# A nanobody against a DeoR family transcriptional regulator

The target was a DeoR family transcriptional regulator from Oscillospiraceae, possibly a single domain of it.

Target sequence: MGPSERRQAIWEYLCSARFDTTKHLADRFGVCERTIRSDLLALACTYPIETSFGPYGGIRVSNWYHPK

Starting nanobody: QVQLVESGGGSVQAGGSLRLSCAASGNISSFYEMGWFRQGPGKEREGVASIYISSGTTYYTDSVKGRFTISQDNAKNTIYLQMNSLKPEDTAMYFCAGNDESNRFATDIDDIAYWGRGTQVTVSS

Co-folded model of the target and the binder:
């Protein structure tokens, strides 16, 4: 799976799941966490992705955003 | 490059209050997120509170909600943790942490870019 195809798959998954961690995403997509962080940086240029290292932290799709 | 230095730790009786400070050697507006972690005796380090520097939005772990308040003073390049109604279980080494924009997706504790050395908080019954 190429990077563009993987990034699209990550975004589609996040739209359904609404929340995940970089560790869980890495396991799900079969890549290291560093690759997931790179993918998320690229996706965040286009899509409303929120992140936190704090309590209950992880990767979230903004509450207002719901694809059809 | 940027150094984080905690202060304000100490010993206090249960029900007491303390205010922790974390001063940055650089401009905290360069951070995406800053926060506080703690590690109690024999426990893993855990997140306590965090703040998004640009928006001021805050998050807290359930055990401290209503008792602890994270805040920022950009003019002093400092974040604070006001700790009220302290309990013996709050006894821990408290660490300041932060990620800049390029590291904002490094959310695992081992990958956070900037850490302070910690300040001890001890709450006696």
């Amino acid at each position: 799976m190429g990077p563009s195809e993987r990034r699209q798959a990550i975004w589609e998954y996040l739209c359904s799941a609404r929340f995940d961690t970089t560790k869980h995403l890495a396991d799900r997509f079969g890549v290291c966490e560093r690759t997931i962080r790179s993918d998320l940086l690229a996706l965040a240029c286009t899509y409303p992705i929120e992140t936190s290292f704090g309590p209950y932290g992880g990767i979230r799709v903004s509450n207002w955003y719901h694809p059809k | 490059q940027v150094q984080l230095v905690e202060s304000g730790g100490g010993s206090v009786q249960a029900g007491g209050s303390l205010r922790l400070s974390c001063a940055a050697s650089g401009n905290i507006s360069s951070f995406y997120e800053m926060g506080w972690f703690r590690q109690g005796p024999g426990k893993e380090r855990e997140g306590v509170a965090s703040i998004y520097i640009s928006s001021g939005t805050t998050y807290y772990t359930d055990s401290v909600k209503g008792r602890f308040t994270i805040s920022q003073d950009n003019a002093k390049n400092t974040i604070y943790l006001q700790m009220n109604s302290l309990k013996p279980e709050d006894t821990a080494m408290y660490f300041c942490a932060g990620n800049d924009e390029s590291n904002r997706f490094a959310t695992d504790i081992d990958d956070i870019a900037y850490w302070g050395r910690g300040t001890q908080v001890t709450v006696s019954s």

All structures and effects on binding were estimates from structure prediction, not measurements. Residues are numbered sequentially along each chain, without an antibody numbering scheme.

The starting nanobody lay along the target's Thr51–Ser52 strand and the loop after it. Its Glu33, Phe37, Asn99, Thr107 and Ile112 surrounded target Phe53, while framework residues Thr61 and Asp62 met target Pro55 and Tyr56. From CDR3, Phe105 reached a largely hydrophobic patch between a target helix and the strands. Mutations below all refer to the nanobody, and each trial was compared with the current lead, initially this design.

## The acidic side of CDR3

Trial 1 changed Asp108, which sat near the like charge of target Glu33, to Ser. The mutation was expected to reduce affinity. Serine found no lasting partner, and nanobody Arg104 and Thr107 lost packing against target Thr51 and Phe53, respectively. Removing a repulsion apparently did not make up for a looser loop.

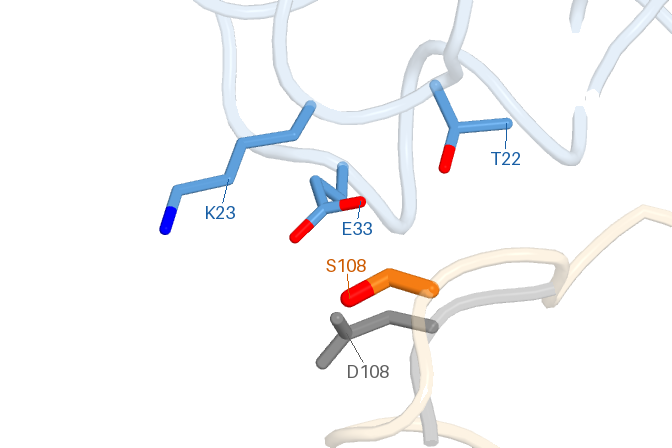
Asp108 to Ser near target Thr22, Lys23 and Glu33, with the old side chain gray, the new one orange and target residues blue. Here and below, any dashes link polar atoms that lie close in one sampled model; some don't hold up in repeat predictions, and the text doesn't count them.

Trial 2 combined Asn103 to Asp, Asp108 to Glu and Asp111 to Asn. Asn103 had no stable contact, both aspartates lay near target Glu33, and Asp111 formed a salt bridge with target Arg37. The variant was a poorer predicted binder. It could not be placed reliably, leaving the cause unclear.

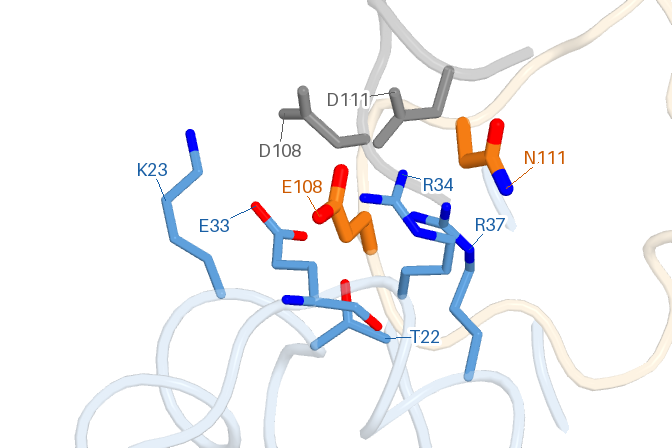
Asp108 to Glu and Asp111 to Asn, overlaid on the lead's pose near target Thr22, Glu33 and Arg37.

## The strand and its surroundings

Trial 3 made Tyr52 to Ile, Tyr59 to Leu and Asp111 to Ser. Tyr52 in CDR2 lay against target Thr51 and Ser52, hydrogen bonding to the Thr51 backbone. Tyr59 grazed target Pro55, and Asp111 paired with target Arg37. Together, these mutations were expected to reduce affinity sharply. No dependable pose emerged, though losing both the tyrosine's hydrogen bond and the salt bridge may have contributed.

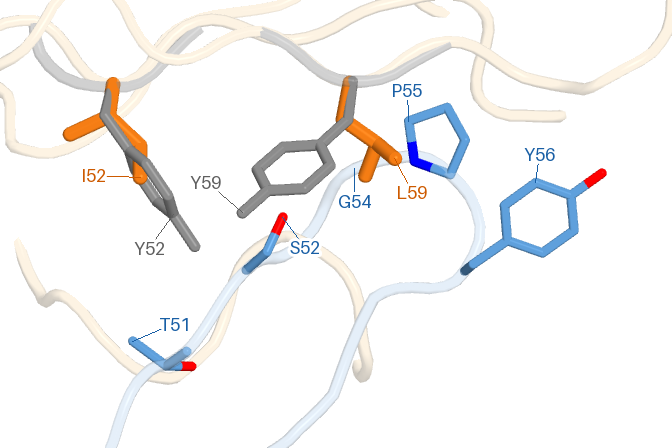
Tyr52 to Ile and Tyr59 to Leu, overlaid on the lead's pose beside target Thr51, Ser52 and Pro55.

In trial 4, Tyr52 to Thr accompanied Phe105 to Tyr and Thr107 to Phe. Besides Tyr52's strand contacts, this altered Phe105's fit around target Leu40, Leu41 and Ala44, and Thr107's against target Ser52 and Phe53. A much poorer predicted binder resulted, with an uncertain binding mode. A hydroxyl in the hydrophobic patch or a bulky ring at 107 could have been responsible, as could the shorter residue at 52.

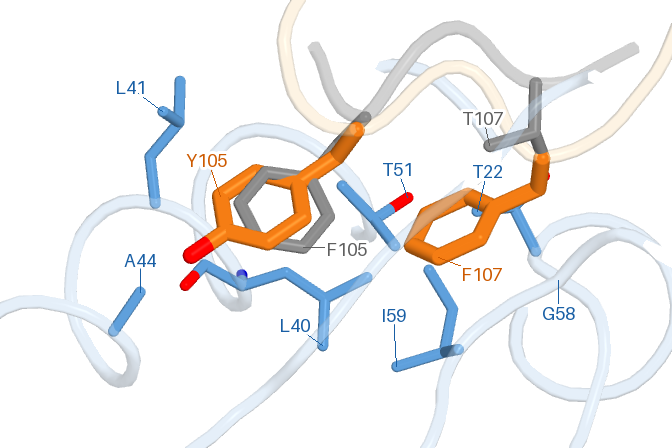
Phe105 to Tyr and Thr107 to Phe, overlaid on the lead's pose among target Leu40, Leu41, Thr51 and Ile59.

Trial 5 made Ser54 to Ala, Asn103 to Asp and Asp108 to Glu. Neither Ser54 nor Asn103 had a steady partner, and Asp108 lay near target Glu33. The set was expected to enhance affinity and became the current lead. Ala54 and Asp103 stayed unengaged, but Glu108 hydrogen bonded to target Thr22 while remaining near Glu33. Nanobody Arg104 gained a bond to the backbone of target Ile49, although CDR3 lost some packing. Glutamate's longer reach plausibly helped, but two of these mutations had also appeared in trial 2, so context mattered.

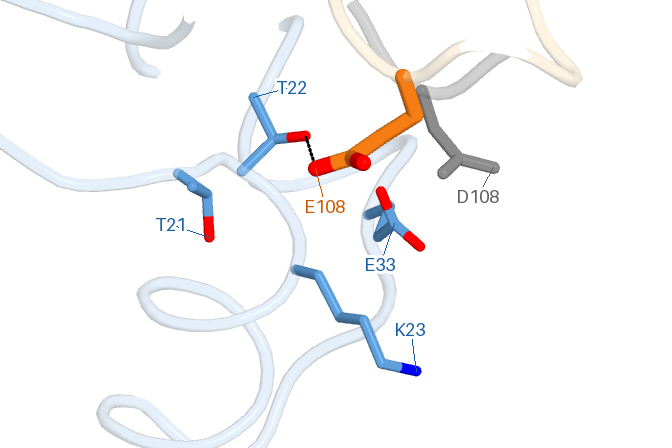
Asp108 to Glu beside target Thr21, Thr22, Lys23 and Glu33.

Trial 6 introduced Tyr59 to Phe, Asn99 to Asp and Asp111 to Gly. The original residues respectively brushed target Ser52 and Pro55, rested on Phe53 and paired with Arg37. This variant was a far poorer predicted binder. Its placement was unreliable, but a charge beside the target's aromatic ring and a flexible glycine in CDR3 were both possible liabilities.

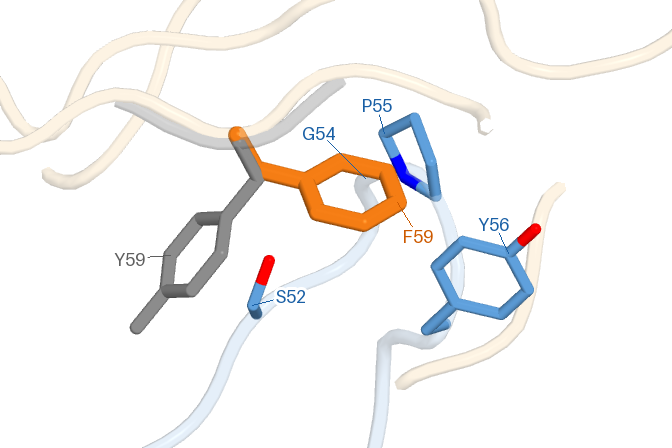
Tyr59 to Phe, overlaid on the lead's pose near target Ser52, Pro55 and Tyr56.

## The hydrophobic patch and its rim

Trial 7 changed Tyr32 to Leu, Arg104 to Leu and Phe105 to Ile. Tyr32 in CDR1 hydrogen bonded to the backbone of target Thr51, Arg104 bonded to target Ile49 and Thr51, and Phe105 filled the patch. A large reduction in affinity was expected. No trustworthy complex was obtained; perhaps aliphatic side chains could replace neither the tyrosine's bond nor the phenyl ring's broad surface.

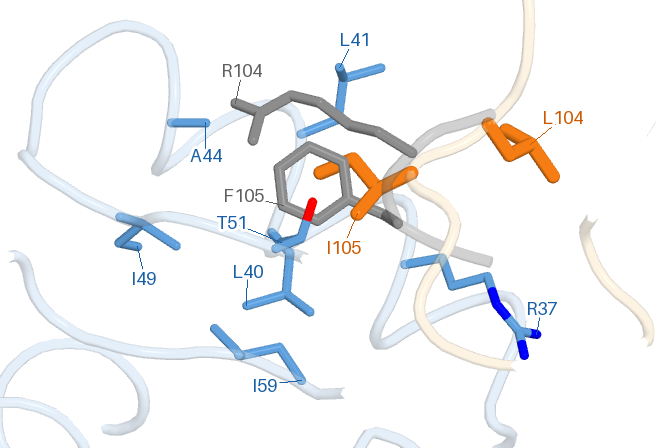
Arg104 to Leu and Phe105 to Ile among target Leu40, Leu41, Ile49 and Thr51.

Trial 8 comprised Phe105 to Arg, Asp111 to Glu and Ile112 to Val, at residues touching the target's patch, Arg37 and Phe53, respectively. The outcome was a much poorer predicted binder, without a clear pose. Placing a positive charge among leucines and beside target Arg37 was a plausible cause, though it was not tested alone.

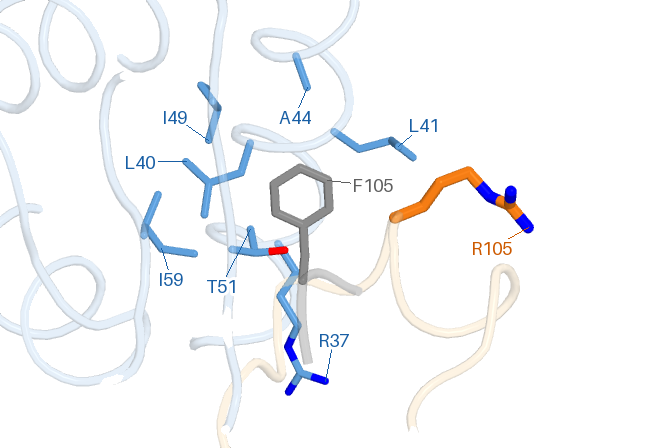
Phe105 to Arg, overlaid on the lead's pose among target Arg37, Leu40, Leu41 and Ile59.

Trial 9 made Tyr52 to Leu, Ala54 to Ser and Arg104 to Leu. Tyr52 bonded to the backbone of target Thr51, Ala54 was unengaged, and Arg104 bonded to target Ile49 and Thr51. The combination was expected to reduce affinity. Leu104 kept the main-chain bond to Thr51 and nestled against it and target Leu41, but Leu52 only skimmed Thr51, and Ser54 found no partner. Lost hydrogen bonds at 52 and 104, and from nanobody Asp62 and Glu108, probably outweighed the added packing.

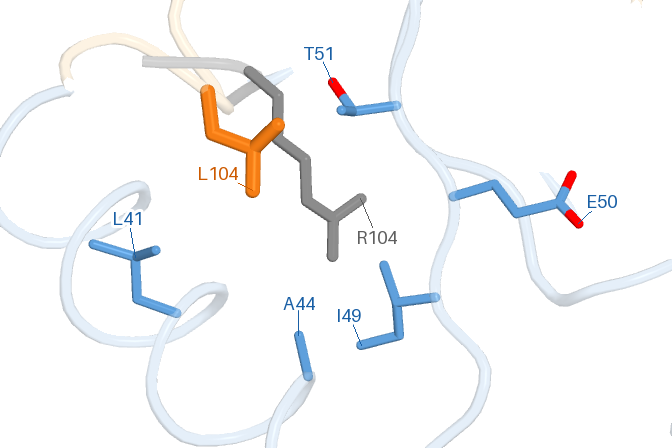
Arg104 to Leu beside target Leu41, Ile49 and Thr51.

## Around target Ser52 and Phe53

Trial 10 combined Ser50 to Arg, Thr107 to Leu and Glu108 to Asp. Ser50 lightly touched target Ser52, Gly54 and Pro55, Thr107 lay against target Ser52 and Gly58, and Glu108 bonded to target Thr22. These changes were expected to reduce affinity greatly. The pose was unresolved, but the larger residues at 50 and 107 may have crowded the strand.

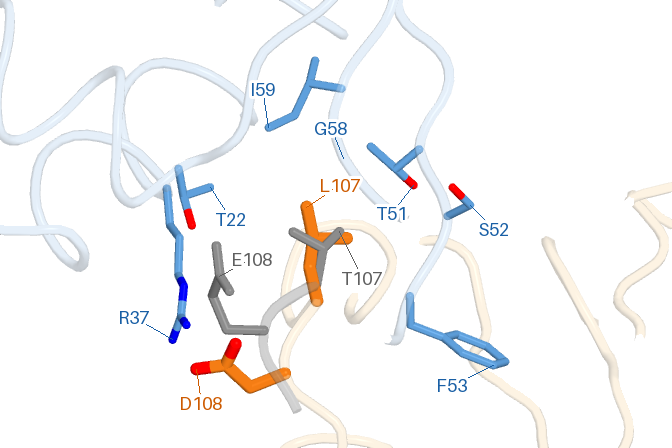
Thr107 to Leu and Glu108 to Asp near target Thr22, Ser52, Phe53 and Gly58.

Trial 11 changed only the nanobody's Glu33 to Phe. The glutamate lay against target Ser52 and Phe53, hydrogen bonding to the serine and to the Phe53 backbone. The mutant was a far poorer predicted binder and could not be positioned with confidence. A phenyl ring cannot make those bonds and was probably too bulky as well.

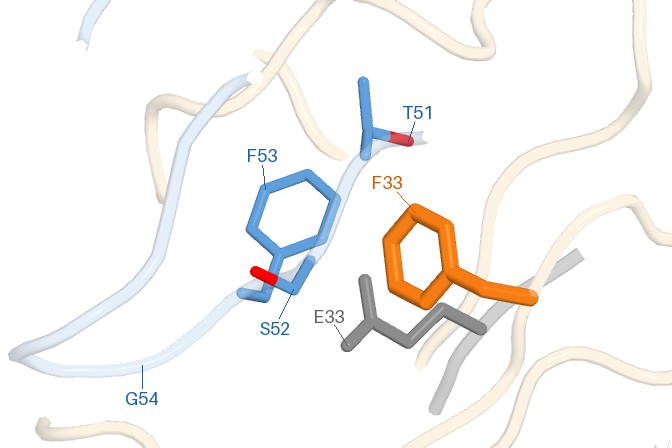
Nanobody Glu33 to Phe beside target Ser52, Phe53 and Gly54.

Trial 12 changed Gly98, Thr107 and Ile112 each to Arg. Gly98 grazed target Phe53, Ile112 leaned on it, and Thr107 met target Ser52 and Gly58. Affinity was expected to fall steeply. No credible arrangement was found, perhaps because three long, charged side chains could not fit there.

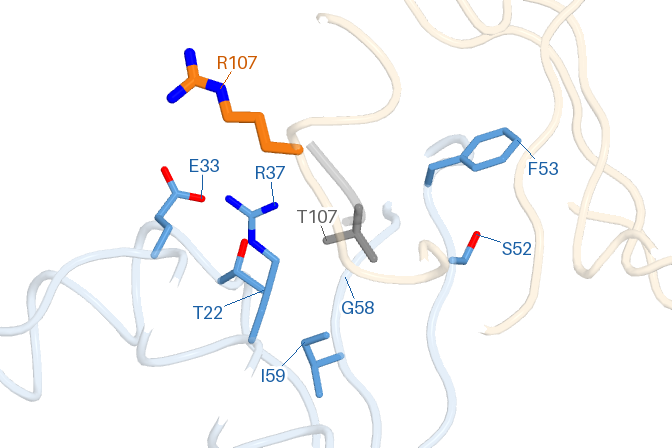
Thr107 to Arg, overlaid on the lead's pose near target Arg37, Ser52 and Phe53.

Trial 13 isolated Gly98 to Arg, at the fringe of target Phe53. This too was a much poorer predicted binder. Arginine touched Phe53 just as lightly, so the contacts did not explain the loss; the base of CDR3 may need glycine's small size or flexibility.

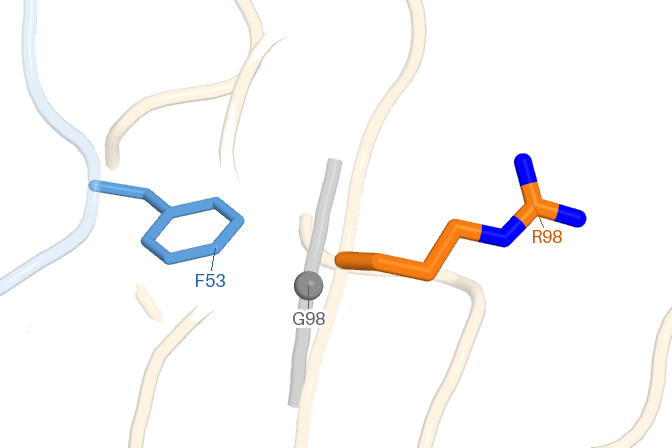
Gly98 to Arg beside target Phe53.

Trial 14 changed Tyr59, which only brushed target Ser52 and Pro55, to Met. The mutation was expected to enhance affinity and was carried forward. Methionine settled against Ser52, and nanobody Glu108 gained packing with target Lys23. The flexible side chain presumably fitted the strand more closely than the rigid ring.

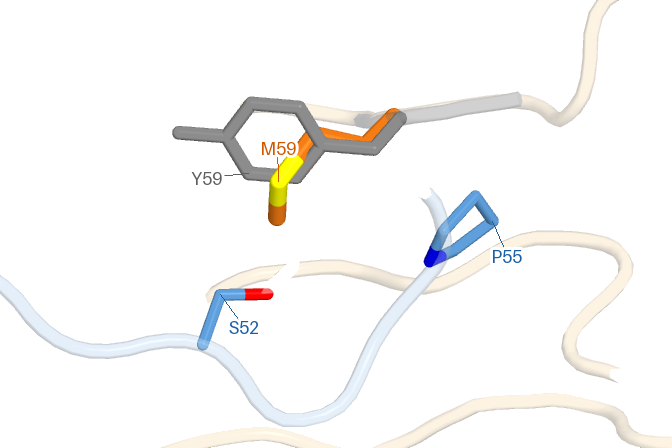
Tyr59 to Met near target Ser52 and Pro55.

## CDR3 against the helix

Trial 15 made Glu101 to Leu, Arg104 to Ile and Asp111 to Asn. Glu101 had no lasting contact, Arg104 bonded to target Ile49 and Thr51, and Asp111 paired with target Arg37 near target Glu33. The variant was a better predicted binder and became the current lead. Leu101 remained unengaged, while Ile104 kept the main-chain bond and lay snugly on Thr51. Asn111 hydrogen bonded to both target Glu33 and Arg37, and nanobody Asp103 took over the salt bridge. Relieving repulsion while keeping an ion pair may have helped, but Asp103 and Asn111 were also present in trial 2, so that pair alone was no guarantee.

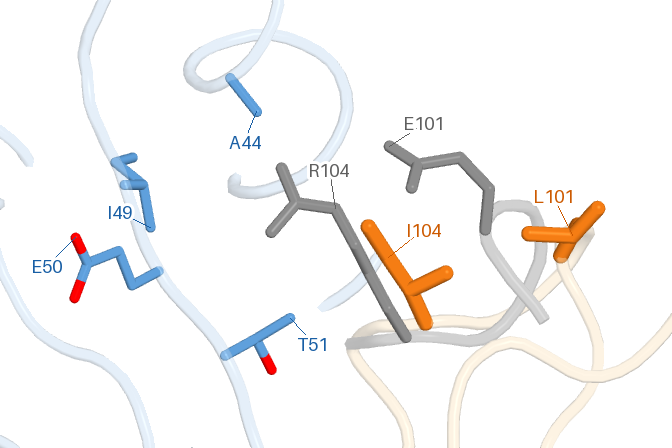
Arg104 to Ile and Glu101 to Leu, with target Ala44, Ile49 and Thr51.

Trial 16 changed Phe105 to Leu. The ring spanned target Arg37, Leu40, Leu41, Ala44, Ile49, Thr51 and Ile59. This single mutation was expected to reduce affinity severely. Leucine retained only Arg37, Leu40 and Leu41, and nanobody Asp103 lost its salt bridge. Leucine was probably too small to bridge helix and strands.

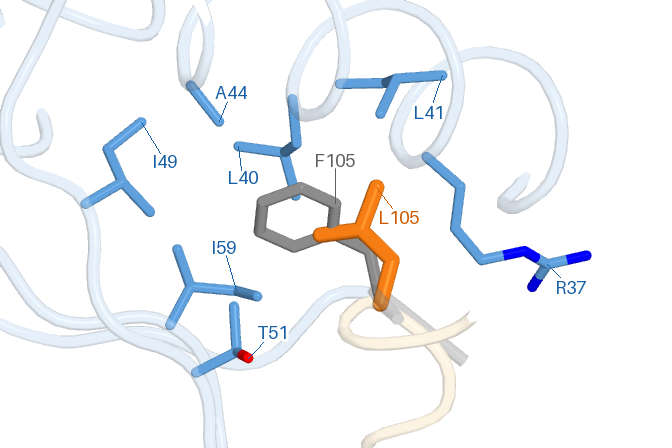
Phe105 to Leu among target Arg37, Leu40, Leu41, Ile49 and Ile59.

## The resulting interface

The best design came from trial 15 and carried Ala54, Met59, Leu101, Asp103, Ile104, Glu108 and Asn111. It was a far better predicted binder than the start, with a confidently modelled interface.

Final nanobody: QVQLVESGGGSVQAGGSLRLSCAASGNISSFYEMGWFRQGPGKEREGVASIYIASGTTMYTDSVKGRFTISQDNAKNTIYLQMNSLKPEDTAMYFCAGNDLSDIFATEIDNIAYWGRGTQVTVSS

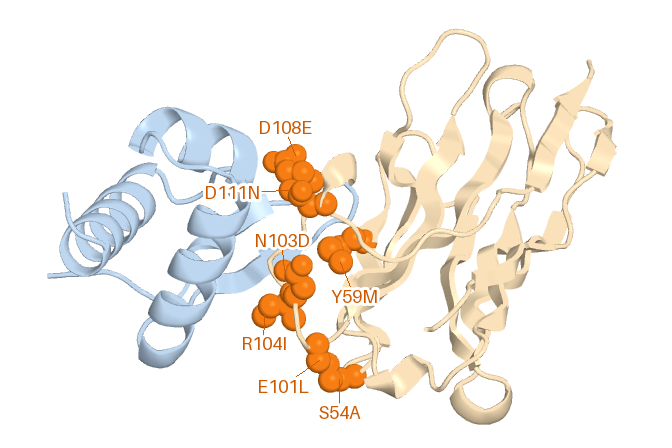
The final complex, with the target pale blue, the nanobody pale orange and mutated side chains as orange spheres.

The predictions favored phenylalanine at nanobody position 105 to fill the hydrophobic patch, and glutamate at 33 to hydrogen bond along target Ser52 to Gly54. They also favored methionine over tyrosine at 59 and glycine over arginine at 98. Less certainly, because these changed only in groups, they favored tyrosines at 32 and 52 for the target's Thr51 backbone, isoleucine at 104 against Thr51, and uncharged Asn99, Thr107 and Ile112 around target Phe53.

On the polar side, the favored arrangement was nanobody Glu108 reaching target Thr21 to Lys23, Asp103 pairing with target Arg37, and a neutral amide at 111 between target Glu33 and Arg37. The predictions argued against shrinking the ring at 105, removing hydrogen bonds to the strand, and crowding target Ser52 and Phe53 with bulky side chains.